# Side-chain swaps in a minibinder against a Bacteroidia cyclic nucleotide-binding domain protein

The target is a cyclic nucleotide-binding domain protein from Bacteroidia, and the sequence used may represent one domain of it. Its site combines helical surfaces with neighbouring strands and loops. All structures and binding effects described here are predicted by computation rather than measured in the laboratory.

Target sequence: MDRDILQKRRSDILNQYVTLTENELKKLDDVSLLRHVEKEQILIGSSQAARNMIFFARGYLRFFHYLEDGTEITSDFYFAPGFVTSFTSFVSGKPTNVNVQAMTDMEVLSIEREQLLRLYDDSHNIERAGRILTEQFAMNSELHLFSLLNYPAERRYLELFEQHPEYINQIPLKYLASYLGIKQETLSRIRKKLLRK

Starting sequence of the 90-residue minibinder: SEYQWHMVQIAHQIQLIYAWYLFLGLSMKEIHQRIYDFVKLLIDIMSKKGSPLAKRLLKALKEIKKYLEENKDNFDIHNLMKFIEKLINQ

Structure prediction before any mutation:
Amino acid sequence: MDRDILQKRRSDILNQYVTLTENELKKLDDVSLLRHVEKEQILIGSSQAARNMIFFARGYLRFFHYLEDGTEITSDFYFAPGFVTSFTSFVSGKPTNVNVQAMTDMEVLSIEREQLLRLYDDSHNIERAGRILTEQFAMNSELHLFSLLNYPAERRYLELFEQHPEYINQIPLKYLASYLGIKQETLSRIRKKLLRK
Amino acid sequence: SEYQWHMVQIAHQIQLIYAWYLFLGLSMKEIHQRIYDFVKLLIDIMSKKGSPLAKRLLKALKEIKKYLEENKDNFDIHNLMKFIEKLINQ
């Protein structure tokens, strides 16, 4: 994906929340690094602090965690377009036990934490955009937990299918089942049931 | 296990509450209060359910609440996450 297209999609999202001048957008682009990310590449590993805020315009990511016995749990999926980091690690400067993995090939724009903080000092509008995006991230995570606590896996699968129809069939069954907290055979039965109407 | 899966999601949300309010500039005391209130809300939700899963989650949530009460003046998110990890693996 061309850098100009990726930056345009990023600016379109930001402009939903704040009006950024061309100079502010240029400052943001000047500190942004374009990277190609391979499918299955770990973007943010649990062994190191998350030092980057990442924007991606196509594809999806998963968040996952290892239990003490080595069991892997998929805790969330993030679908393009959007901003992503391991936010607790990014803010605290310390590692967490969460890993972020690309599930598709993608192009990303990456900004190091210190560069982003300097932009916040230089522009009230960029700082306001950062706050609103963080609010959106927190709200989405709260809604995810609410759904988990109040709805069965079949309903949670259906909501994911309805919200992200272009990605749901691409997600490997093992990760989707882990995300829903069910066995793969249970997920297969749910998919079969819903396809029949 | 289904218990472990739910506990991982709860831990994730606690981390996000911490990060969100830290970003907004709240003090550690204020952030502790927000996490404490969130845990109390989850206790209220789980106390109304009768399933074995809900009872197990309720017990773990009460342990987290007690931890937060005992560590009010020296609250540290990483120590809290280590405590929750212990509960996940029991």

Each candidate is made from, and compared with, the best design so far, called the parent sequence. Swaps always refer to the binder.

## Binder helix 1 and the loop after helix 2

As far as binding the target goes, Q9S is predicted to be detrimental. The swap keeps this helix 1 position polar but shortens its reach. Neither the starting design nor the candidate can be placed reliably on the target, so no particular contact explains the result.

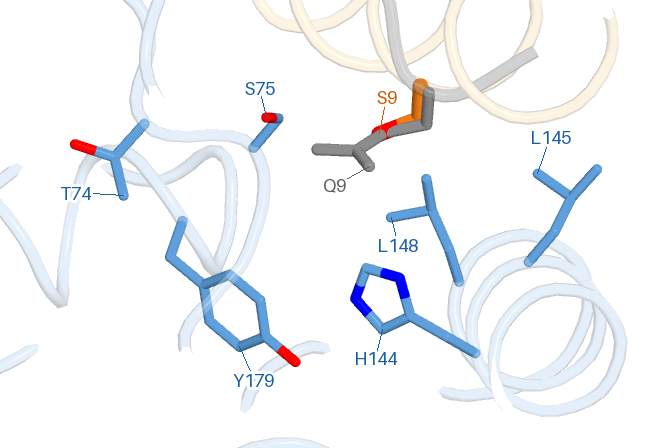
Q9S near target S75, H144 and L148, with the old side chain in gray, the new one in orange and target residues in blue. Each close-up shows one of several predicted models, with close polar atoms joined by dashes; some don't hold up in repeat predictions, and the text doesn't count them.

For Q9Y, the computed verdict is a loss. The binding geometry is again uncertain. Since both a smaller and a bulkier side chain fall short, the length and flexible amide of glutamine may suit this position, and Q9 stays.

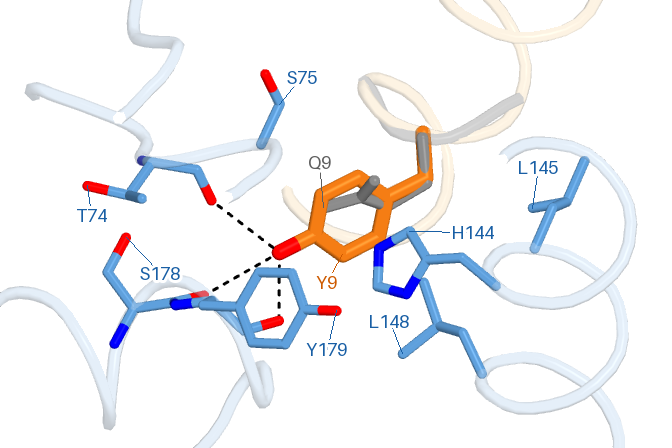
Q9Y with target T74, S75, H144, L148 and Y179.

The complex formed with the binder bearing K49E is likely looser than with the parent sequence. The swap reverses a charge in a binder loop and replaces a hydrogen-bond donor with an acceptor. Without a dependable model of either complex, the cause remains open.

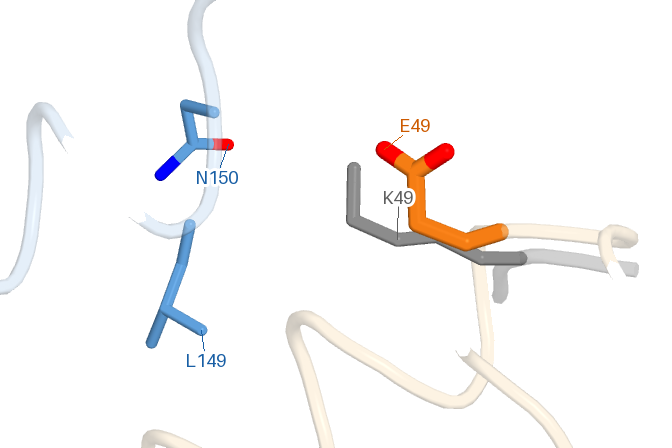
K49E beside target L149 and N150.

The binder carrying Q13I is predicted to outperform the parent sequence in binding the target. This candidate adopts a well-defined position, with I13 of helix 1 resting against target S141 and L145. A compact, branched side chain may fit against this target helix better than a long amide does. Q13I is carried forward.

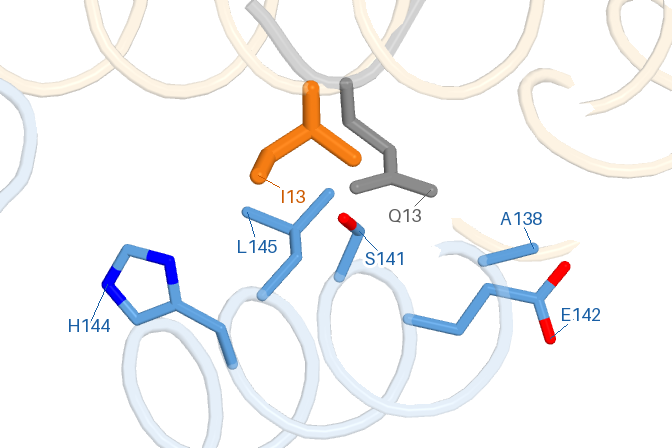
Q13I facing target S141, E142 and L145.

The Q15E variant's predicted affinity is maintained. Glutamine and glutamate at this helix 1 position both form a backbone-mediated hydrogen bond with target T88, which may explain the tolerance. Elsewhere, binder N89 gains a hydrogen bond to the backbone of target E68, while binder L16 and F23 lose some hydrophobic packing. The parent sequence keeps Q15.

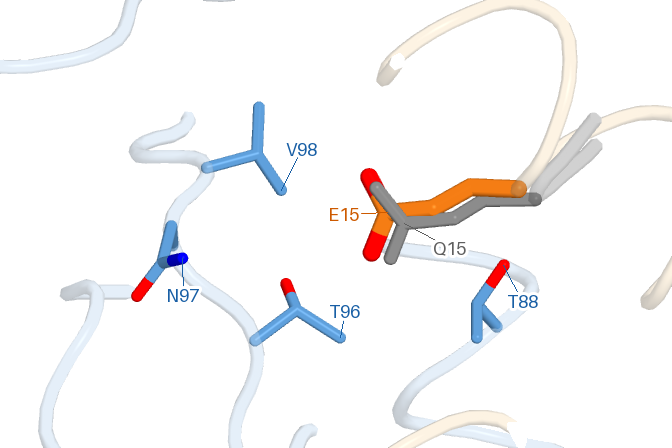
Q15E among target T88, T96, N97 and V98.

## Binder helices 3 and 4

In terms of modelled binding, K65L is neutral. Neither lysine nor leucine at this helix 3 position makes lasting contact with the target, consistent with the small consequence of trading a charge for a hydrophobic group. The swap is not retained.

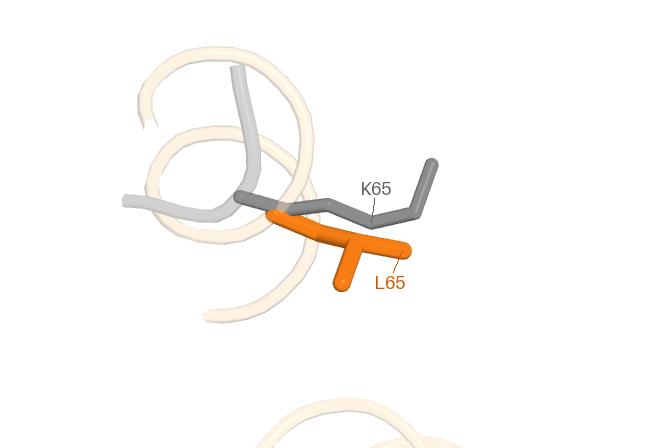
K65L, with no target residue near enough to be drawn.

The predicted verdict on E85S is a loss. Neither side chain at this helix 4 position engages the target consistently, so the contacts do not explain it. Serine generally favors helices less than glutamate does, which offers one possible cause. E85 stays.

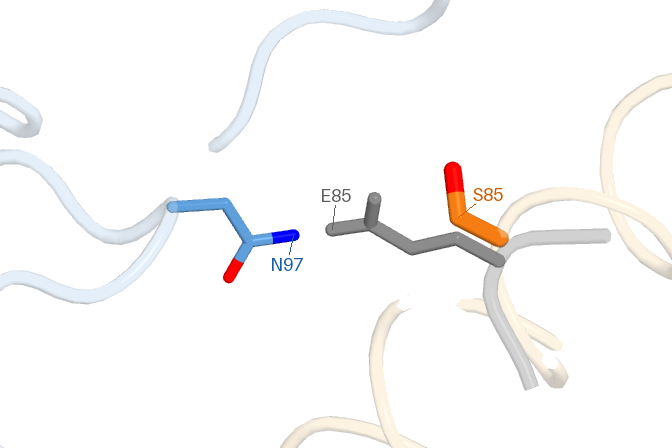
E85S near target N97.

## The far end of helix 1 and adjoining helix 2

With F23M, the complex is likely tighter than with the parent sequence. Binder F23 lies against target F90, V91 and T134, and methionine keeps the latter two contacts. Its flexible chain may settle into this largely nonpolar patch more easily than a rigid ring.

Distant changes may also contribute: binder H78 gains a hydrogen bond to the backbone of target P95, and binder E85 gains one to target H65, although binder Q9 and L42 lose packing contacts. F23M joins the parent sequence.

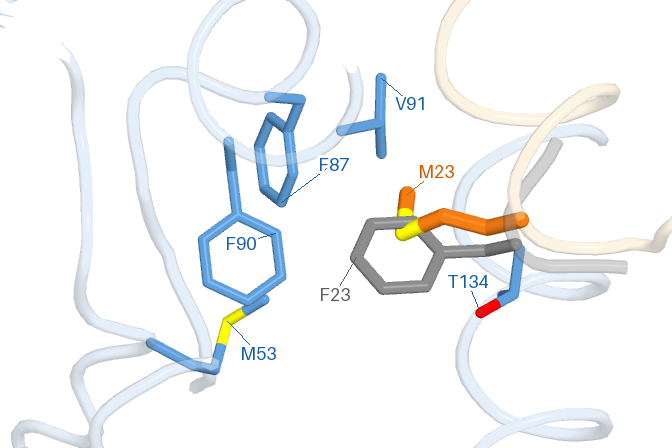
F23M with target F87, F90, V91 and T134.

The candidate carrying I17K/L22Y is expected to bind better than the parent sequence. Binder I17 has no persistent partner on the target, whereas K17 forms a salt bridge with target E142. At binder position 22, tyrosine preserves leucine's contact with target V91.

Binder W5, Q9 and H12 also gain packing against target I73, S75 and F63, respectively, while H12 loses its contacts with target D76 and binder W20 parts from target F137. Both swaps are carried forward, and neither can be credited alone.

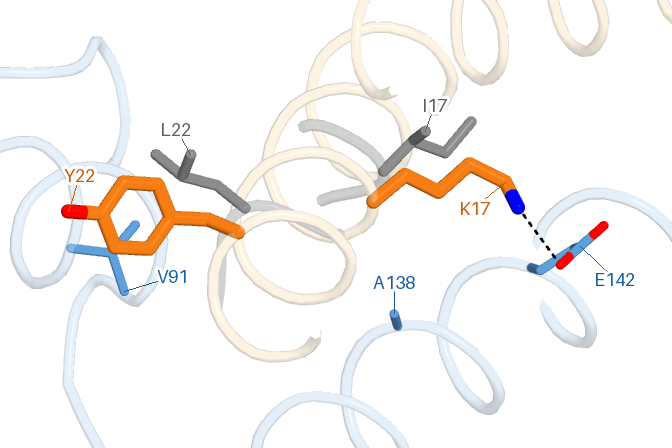
I17K/L22Y with target V91, A138 and E142.

As far as predicted binding goes, Y18M/F38N is neutral. Binder Y18 sits against target V91, and F38 of helix 2 against target L145. Their replacements only graze target T88 and L145, respectively. New hydrogen bonds from binder Q9 to the target T74 backbone and from binder H12 to target D76 may offset this reduced packing and further losses at binder I13 and Q15. Neither swap is kept.

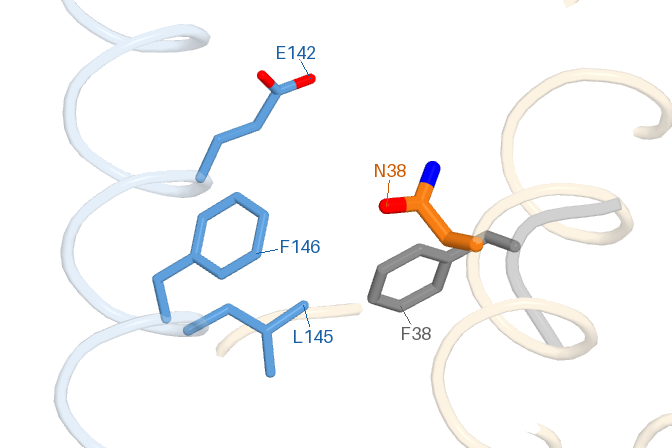
F38N near target E142, L145 and F146.

## The middle of helices 1 and 2

For H12I, the computed verdict is a large loss. Binder H12 rests on target strand residues F63 and S75, whereas isoleucine meets H65 and S75. Farther along helix 1, binder Y18 loses contact with target V91, and binder M23 with target G130 and R131. A branched, wholly nonpolar side chain may fit poorly on this partly polar surface and disturb the seating of the helix. H12 stays.

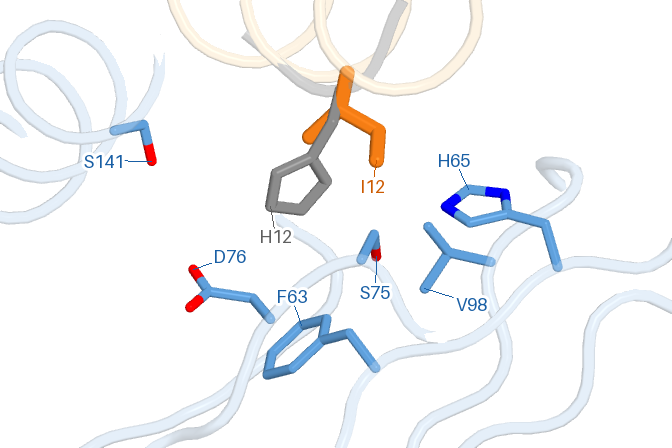
H12I among target F63, H65, S75 and D76.

The complex formed with the I13T binder is likely tighter than with the parent sequence. In the parent, I13 contacts target S141 and E142. Threonine keeps both, reaches target L145, and hydrogen-bonds to the side chain and backbone of S141. It plausibly preserves the branched shape that distinguishes isoleucine from the original glutamine while supplying a well-placed hydroxyl. Among other shifts, binder F38 gains contact with target F146, and binder H78 with target S92. I13T is carried forward.

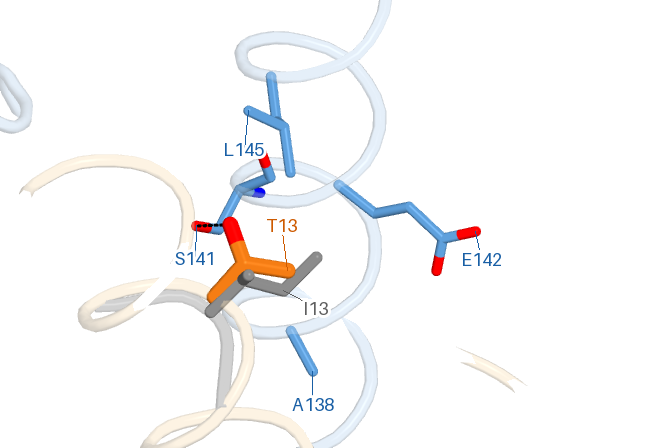
I13T facing target A138, S141, E142 and L145.

The K17E variant's computed affinity is about unchanged. The salt bridge with target E142 gives way to two negative charges in close proximity, which is normally unfavorable. That bridge may contribute little, or rearrangements may compensate, including a salt bridge gained between binder D76 and target K94. K17 remains, but the earlier I17K/L22Y gain cannot simply be assigned to charge pairing.

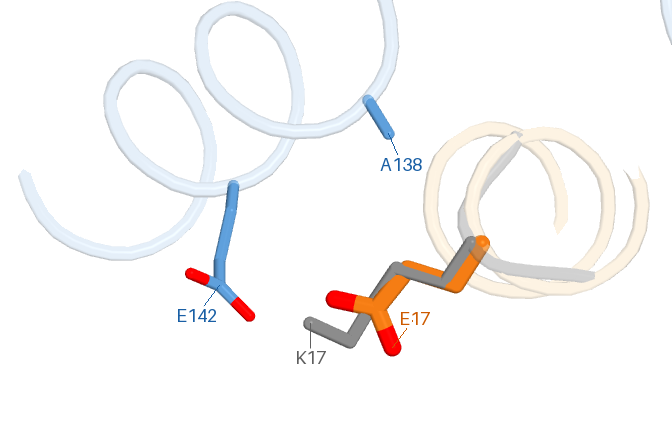
K17E beside target A138 and E142.

With respect to binding, H12Q is predicted to be neutral. Histidine's packing against target F63 and S75 is replaced by glancing contacts with target H65, S75, V98 and S141. Set beside H12I, this suggests that polarity, or the absence of branching near the backbone, matters more here than the ring itself. The parent sequence retains H12.

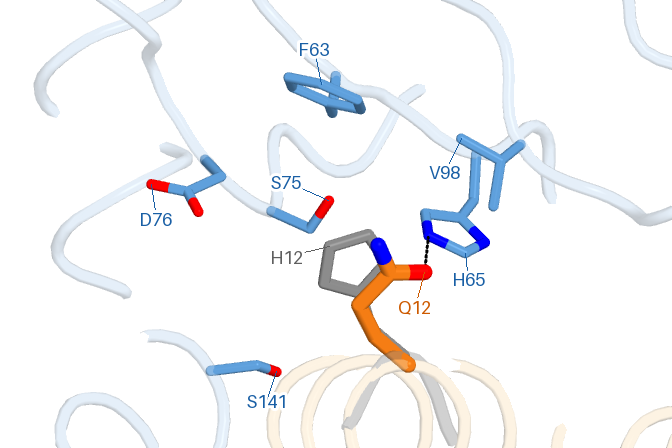
H12Q with target F63, H65, S75, V98 and S141.

The predicted verdict on L41N is neutral. Binder L41 in helix 2 leans on target F146, which asparagine only brushes. Neighbouring binder L42 picks up a contact with the same ring, possibly making up the difference. The swap is not adopted.

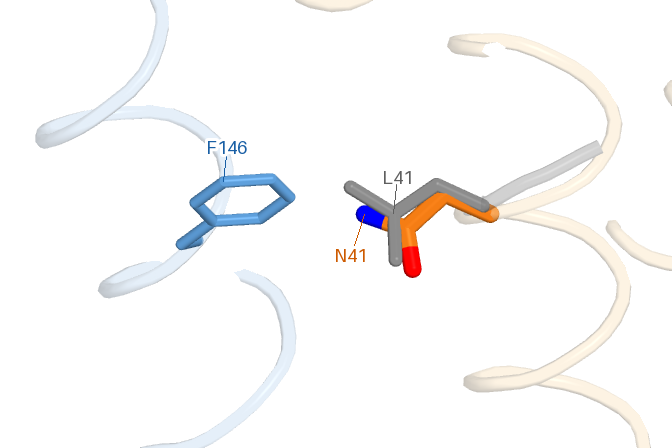
L41N beside target F146.

## The whole interface

The best design of the series carries Q13T/I17K/L22Y/F23M relative to the start. It ranks far above the starting design in predicted binding, and its interface is modelled with confidence.

Final sequence: SEYQWHMVQIAHTIQLKYAWYYMLGLSMKEIHQRIYDFVKLLIDIMSKKGSPLAKRLLKALKEIKKYLEENKDNFDIHNLMKFIEKLINQ

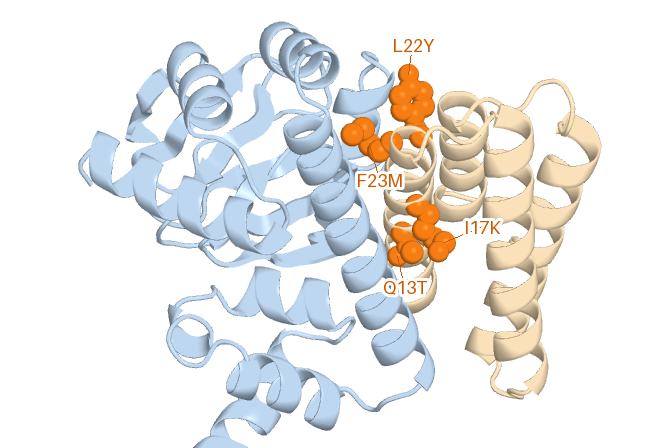
The final complex, with the target in pale blue, the binder in pale orange and side chains that differ from the start as orange spheres.

The predictions favor an interface carried by binder helix 1, with polar side chains at positions 9, 12 and 13. Glutamine is preferred at 9, where it hydrogen-bonds to target H144 and the backbone of target T74 and S75. Histidine or glutamine suits 12, facing the target strands, and threonine suits 13, opposite target S141. Farther along, binder L16, A19 and W20 cover the surface around target F87 and A138, and flexible methionine is favored over phenylalanine at 23, beside target V91 and T134. Binder K17 and Y22 are favored as a pair, although a positive charge at 17 appears dispensable.

Binder helix 2 adds hydrophobic contacts with target L145, F146 and L149, yet tolerates asparagine at 41, or at 38 together with Y18M. Binder K49 hydrogen-bonds to target N150 and the L149 backbone, and binder H78 to target S92. The predictions argue most strongly against isoleucine at binder position 12, and also against serine or tyrosine at 9, glutamine at 13, glutamate at 49 and serine at 85.